# Side-chain swaps in a nanobody against yeast ribosomal protein uS19

The surface covered by the starting nanobody on uS19, a small ribosomal subunit protein of Saccharomyces cerevisiae, combined a helix of basic and nonpolar residues, an adjoining acidic loop, and a patch of nonpolar side chains bordered by glutamates. All structures and binding outcomes here were computed, not measured.

Target: SQAVNAKKRVFKTHSYRGVDLEKLLEMSTEDFVKLAPARVRRRFARGMTSKPAGFMKKLRAAKLAAPENEKPAPVRTHMRNMIIVPEMIGSVVGIYNGKAFNQVEIRPEMLGHYLGEFSITYTPVRHGRAGATTSRFIPLK

Starting nanobody: QLQLVESGGGLVQAGGSMRLSCAASRNDFITVKGWHRQAPGKQRELVAKILNSMFKEADSVKGRFTISRDNTKNTVYLQMNSLKVEDTAVYYCAARKQFYRFLYWGQGTQVTVSS

Here is the predicted structure of the unmutated complex.
Amino acid sequence: SQAVNAKKRVFKTHSYRGVDLEKLLEMSTEDFVKLAPARVRRRFARGMTSKPAGFMKKLRAAKLAAPENEKPAPVRTHMRNMIIVPEMIGSVVGIYNGKAFNQVEIRPEMLGHYLGEFSITYTPVRHGRAGATTSRFIPLK
Amino acid sequence: QLQLVESGGGLVQAGGSMRLSCAASRNDFITVKGWHRQAPGKQRELVAKILNSMFKEADSVKGRFTISRDNTKNTVYLQMNSLKVEDTAVYYCAARKQFYRFLYWGQGTQVTVSS
Repeated sequence: SQAVNAKKRVFKTHSYRGVDLEKLLEMSTEDFVKLAPARVRRRFARGMTSKPAGFMKKLRAAKLAAPENEKPAPVRTHMRNMIIVPEMIGSVVGIYNGKAFNQVEIRPEMLGHYLGEFSITYTPVRHGRAGATTSRFIPLK
Repeated sequence: QLQLVESGGGLVQAGGSMRLSCAASRNDFITVKGWHRQAPGKQRELVAKILNSMFKEADSVKGRFTISRDNTKNTVYLQMNSLKVEDTAVYYCAARKQFYRFLYWGQGTQVTVSS
């Protein structure tokens, strides 16, 4: 029994601000926000009513509709500045990057991060010389 | 690990009502929970499922069964009204793991509806 307890302590995989993953998964969004930095708490308190609420509702509906052994259908969003909360774990989100929606499955280690961190902003970078002696580079090698 | 314990089954006459309870060992807002049933000689079938305040009921029980939850007790209920002999089955509580690859099952509770 002692060895089993020691192994459990050693193999903690994720925490957020001192709270283990197991406890994080038991938290409502409201409880999780209380744990977050002041900037995040103020954001949830002031202006995250209609669009975030609708997005969360779509995530719940997708989870409920999913067959028992399948991932939920992706839900697209432009809200790159949405904070990832425990209720989002297990959802599949299409995150807009300026050009396309990048599909990401929300995992526990993403808690507290912004959605946009997992969909790199599209920034077209071009070599600036028309007709330049571009090397025969094949990007798929 | 999530554990599920069903209770509330038994014998009831057709037209009667019964409420099943499923107590979970953990308070969890992200897991879809539900009820399935298996009648003798039949495949196990979904009866109803719930996530937060959203729910879905199988067509075969629509209007007669209601799924609900009590977050303070981490318990999911199945209220069964207007019971029919065809509702006789073993009823299983089920919960989808947070990453939805595995479905956890309780041991089941027998519901017998007599005419």

Numbering runs sequentially along each chain and follows no antibody scheme. Each candidate was made from the best design so far, called the template.

## F to G at position 29 and Y to T at position 100

In the binder, F29 of CDR1 rested on target E26, M27 and S28, while Y100 of CDR3 had no steady partner. Predicted binding was far weaker in this candidate, and the template was kept. No reliable bound arrangement emerged. Losing the F29 ring to a flexible glycine was a plausible cause, although the swaps were not separated.

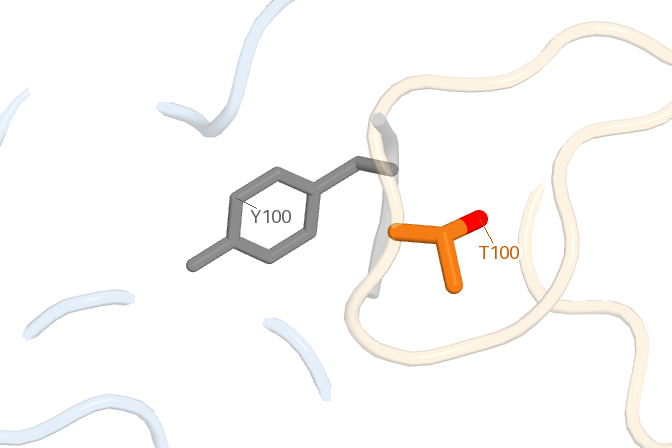
Y to T at position 100, with the old binder overlaid on the new pose, the old side chain gray and the new orange; target residues, otherwise blue, are too distant to appear. These views use one predicted model apiece and draw its polar contacts as dashes; the discussion ignores those that don't recur across predictions.

## M to W at position 54 and Y to D at position 100

Binder M54, in CDR2, lay along the target helix at K57, R60 and A61; binder Y100 made no lasting contact. This candidate was predicted to be by far the weaker binder and was dropped. It could not be placed confidently, so contacts offered no explanation. Tryptophan's bulk or aspartate's charge may have interfered.

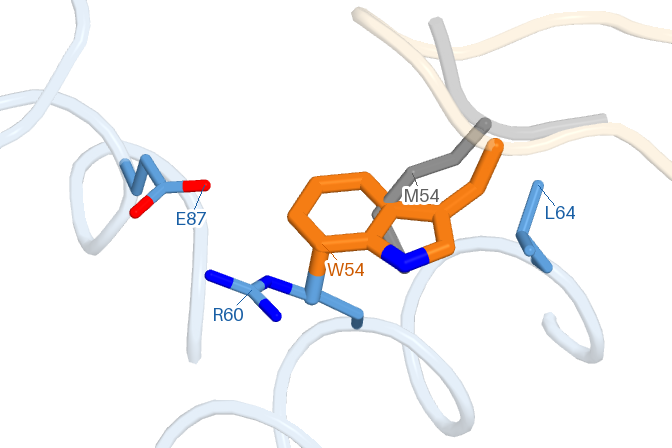
M to W at position 54, with the old binder overlaid on the new pose, beside target R60, L64 and E87.

## L to Y at position 51

Binder L51, in CDR2, leaned against target R60 and K63. The mutant was expected to bind about as well as the template, which stayed. Tyrosine kept both partners and added target L64, while contacts elsewhere were traded. A ring apparently suited the long hydrocarbon stems of arginine and lysine as well as leucine did.

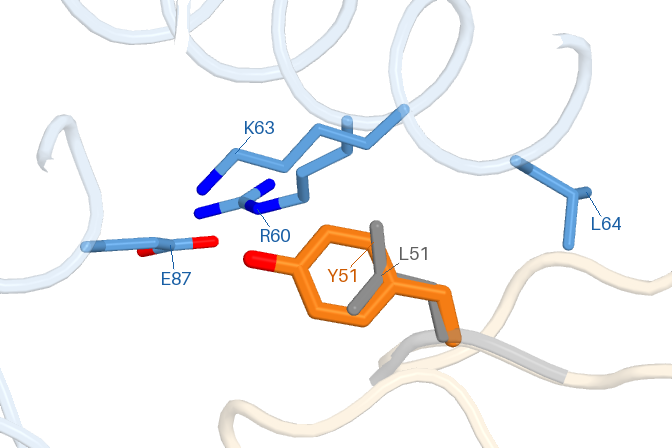
L to Y at position 51, with target R60, K63, L64 and E87.

## M to L at position 54 and Y to T at position 100

Binder M54 spanned target K57, R60 and A61, and binder Y100 lacked a partner. Predicted affinity was maintained, leaving the template unchanged. Leucine reached only target R60, threonine found no steady contact, and the binder shifted. New contacts, including a backbone hydrogen bond from binder I30 to target K63, may have offset the losses.

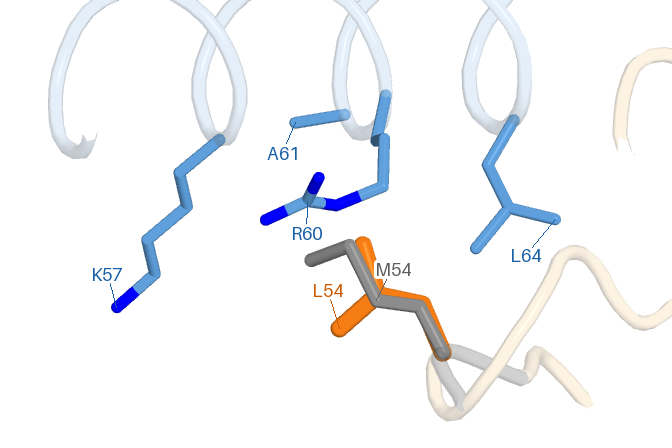
M to L at position 54, with target K57, R60, A61 and L64.

## R to T at position 96 and Y to T at position 100

Binder R96, in CDR3, hydrogen-bonded to the target backbone at K63, A66 and P67 and touched E68; binder Y100 remained unengaged. In this variant, modelled binding was slightly stronger, and it became the template.

Binder T96 had no steady partner, but T100 now met target K63 and hydrogen-bonded to the backbone of target E70. Since T100 had made no such contacts alongside R96, removing the arginine may have let the loop settle differently.

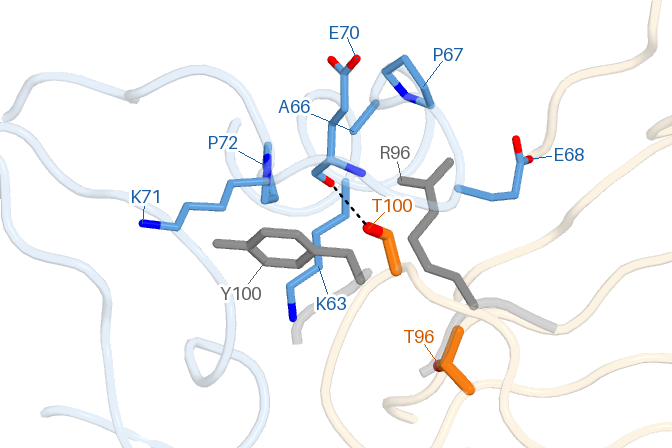
R to T at position 96 and Y to T at position 100, with target K63, A66, P67, E68 and E70.

## F to I at position 99 and F to Q at position 102

In CDR3, F99 touched target G90 and F102 touched target E68. The candidate was predicted to be neither stronger nor weaker and was not carried forward. The binder moved, bringing its I99 against target L25 and P108, while its Q102 only grazed target N69. Binder R101 gained a salt bridge to target E105. The loop seemed to exchange one adequate arrangement for another.

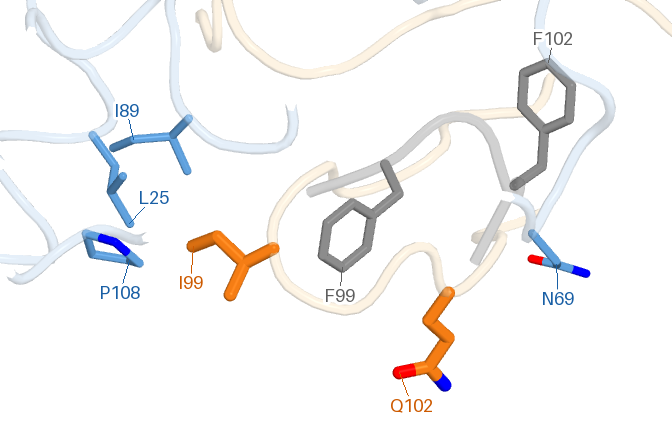
F to I at position 99 and F to Q at position 102, with the old binder overlaid on the new pose, beside target L25, N69, I89 and P108.

## N to R at position 52 and Q to V at position 98

Binder N52, in CDR2, contacted target R60, and binder Q98, in CDR3, contacted target L25. The mutant was expected to bind more avidly and became the template.

Arginine formed a salt bridge with target E87 while lying against the like-charged target R60. Valine merely brushed target I89. The new ion pair probably outweighed the repulsion, although neither swap was tested alone.

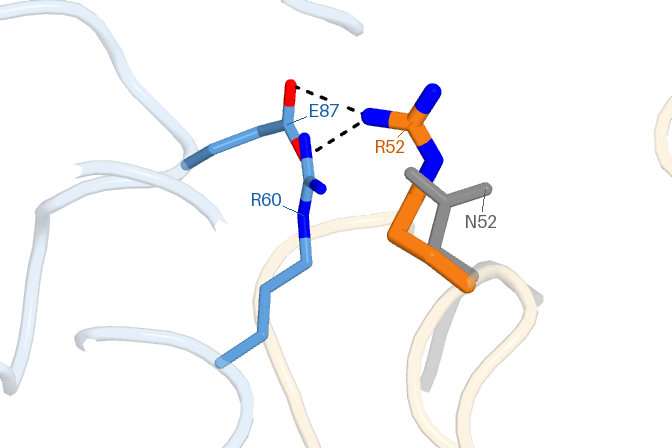
N to R at position 52, with target R60 and E87.

## I to W at position 30 and L to F at position 103

Binder I30, in CDR1, nestled against target L25, P86 and I89, and its backbone hydrogen-bonded to target K63. Binder L103, in CDR3, touched target E68. Computed affinity worsened, so the template stood.

Tryptophan spread over target L25 through S28, P86 and E87 but lost I89 and the hydrogen bond; phenylalanine kept leucine's partner. Broader contact may have been a poor substitute for isoleucine's compact nonpolar fit, though either swap could have contributed.

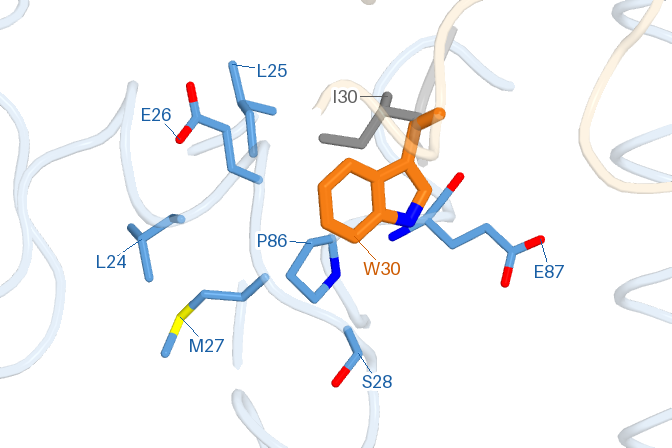
I to W at position 30, with target L24 through S28, P86 and E87.

## S to E at position 53 and F to L at position 99

Binder S53, in CDR2, had no steady partner, and binder F99 now lay against target R107 and P108. Predicted binding was stronger in this variant, and both swaps entered the template.

Glutamate made a salt bridge with target R60, and leucine retained target P108. A negative charge beside binder R52 may also have eased its repulsion from that target arginine, but the credit could not be divided between the swaps.

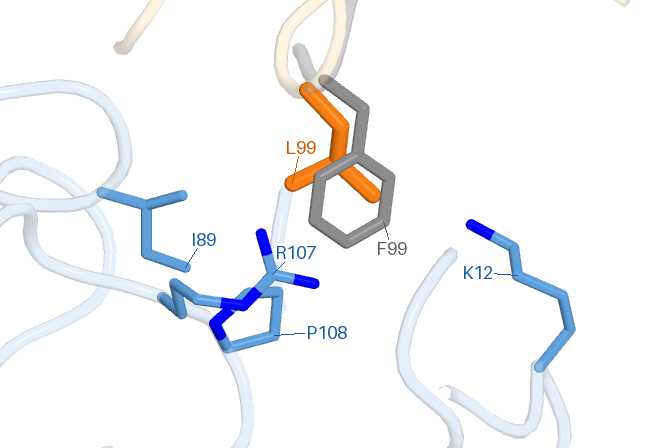
F to L at position 99, with target K12, I89, R107 and P108.

## L to Q at position 51

Binder L51 still rested on target R60 and K63. This candidate was predicted to be a much weaker binder and was discarded. Glutamine kept only target K63, the binder shifted, and its I30 lost target L25, P86 and the hydrogen bond to K63. Since tyrosine had been tolerated, the position probably needed a broad nonpolar surface that an amide could not supply.

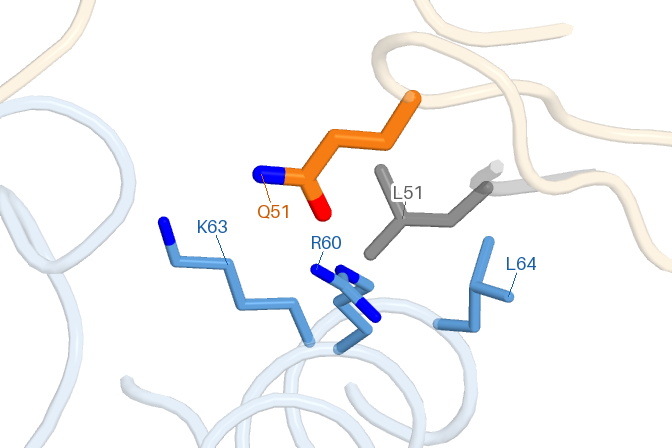
L to Q at position 51, with target R60, K63 and L64.

## R to Y at position 101 and L to T at position 103

Binder R101, in CDR3, lay along target N69 through K71, hydrogen-bonded to the backbone of target G90 and paired with target E105. Binder L103 touched target E68. The mutant was expected to bind much like the template, which was retained.

Tyrosine lost the salt bridge but kept the hydrogen bond and reached target P72. Threonine kept target E68 and added hydrogen bonding to N69. These exchanges appeared to balance.

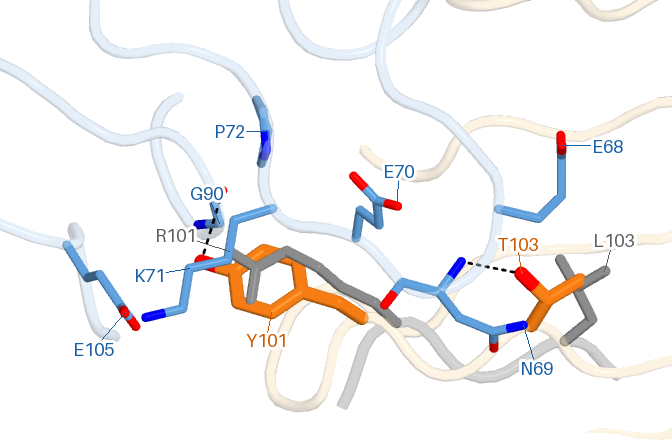
R to Y at position 101 and L to T at position 103, with target E68 through P72, G90 and E105.

## L to Y at position 51 and R to Y at position 101

Binder L51 contacted target R60 and K63, while binder R101 engaged the target's acidic loop, G90 and E105. Predicted affinity held steady, and neither swap was adopted.

Binder Y51 kept both partners and hydrogen-bonded to target K63. Binder Y101 replaced the salt bridge to target E105 with a hydrogen bond. Contacts lost by binder I30 may have cancelled any benefit.

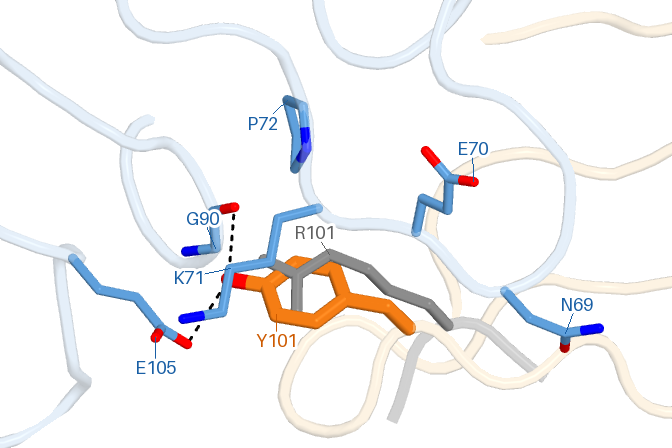
R to Y at position 101, with target N69 through P72, G90 and E105.

## N to R at position 27

Binder N27, in CDR1, scarcely reached target E26. In this variant, modelled binding was stronger, and it became the template. Arginine formed a salt bridge with target D31, and binder F29 gained contact with target M27. This swap alone produced the gain, probably because a long, positive side chain could reach an unused acidic partner.

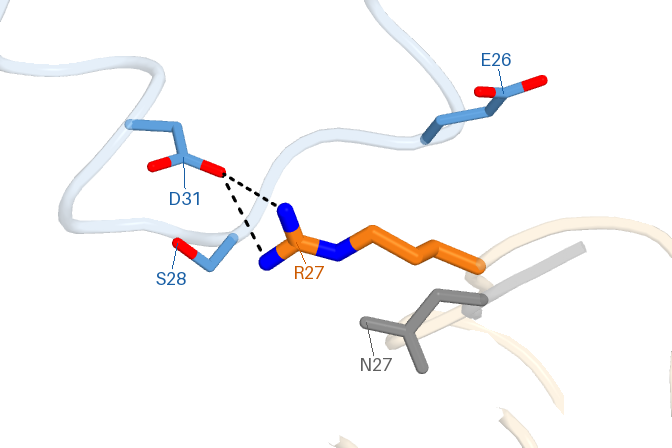
N to R at position 27, with target E26, S28 and D31.

## V to E at position 32 and F to L at position 102

Binder V32, in CDR1, sat against target K63 and L64, and binder F102 touched target N69. The candidate was predicted to be the weaker binder and was set aside.

Leucine kept target N69, but glutamate lost target L64 and made no salt bridge with K63. The binder shifted, separating its R27 from target D31. A charge in a nonpolar contact was the likelier problem, though the swaps were not isolated.

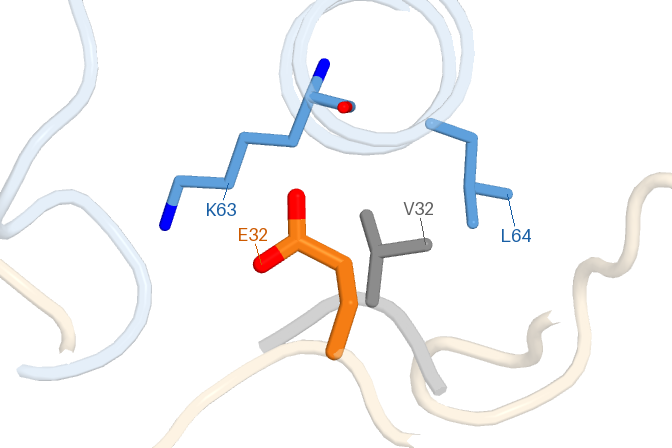
V to E at position 32, with target K63 and L64.

## The resulting design

The best design was the candidate with N to R at position 27, which also inherited R52, E53, T96, V98, L99 and T100. It had a confidently modelled interface and was predicted to bind far better than the starting nanobody.

Final sequence: QLQLVESGGGLVQAGGSMRLSCAASRRDFITVKGWHRQAPGKQRELVAKILREMFKEADSVKGRFTISRDNTKNTVYLQMNSLKVEDTAVYYCAATKVLTRFLYWGQGTQVTVSS

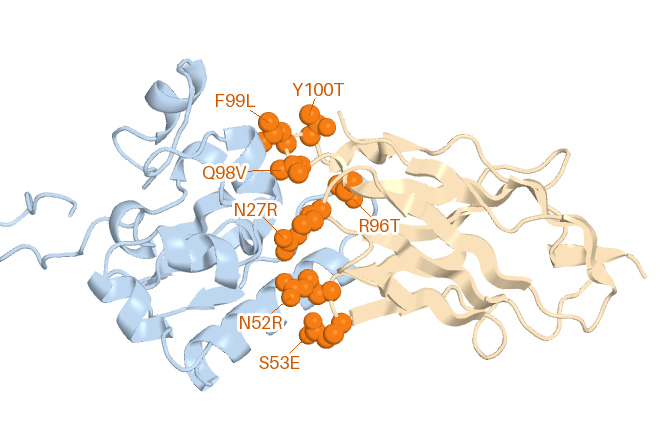
The final complex, with the target pale blue, the binder pale orange and side chains that differ from the start as orange spheres.

## What this target wants from a binder

The predictions favored a nonpolar core. In the binder, this meant an aromatic F29 over target M27 and S28, a compact I30 against target L25, P86 and I89, and V32, L51 and M54 along the target helix, whose end was hydrogen-bonded by binder K49. Position 51 also accepted tyrosine.

Around that core, they favored charges that reached a partner: binder R26 with target E22, binder R27 with target D31, binder R52 with target E87, and binder E53 with target R60. CDR3 was more permissive, slightly favoring paired threonines at 96 and 100 and accepting several nonpolar residues at 99 and arginine or tyrosine at 101.

The clearest predicted liability was glutamine at binder position 51. Paired swaps also cautioned against glycine at 29, tryptophan at 30 or 54, glutamate at 32 and aspartate at 100.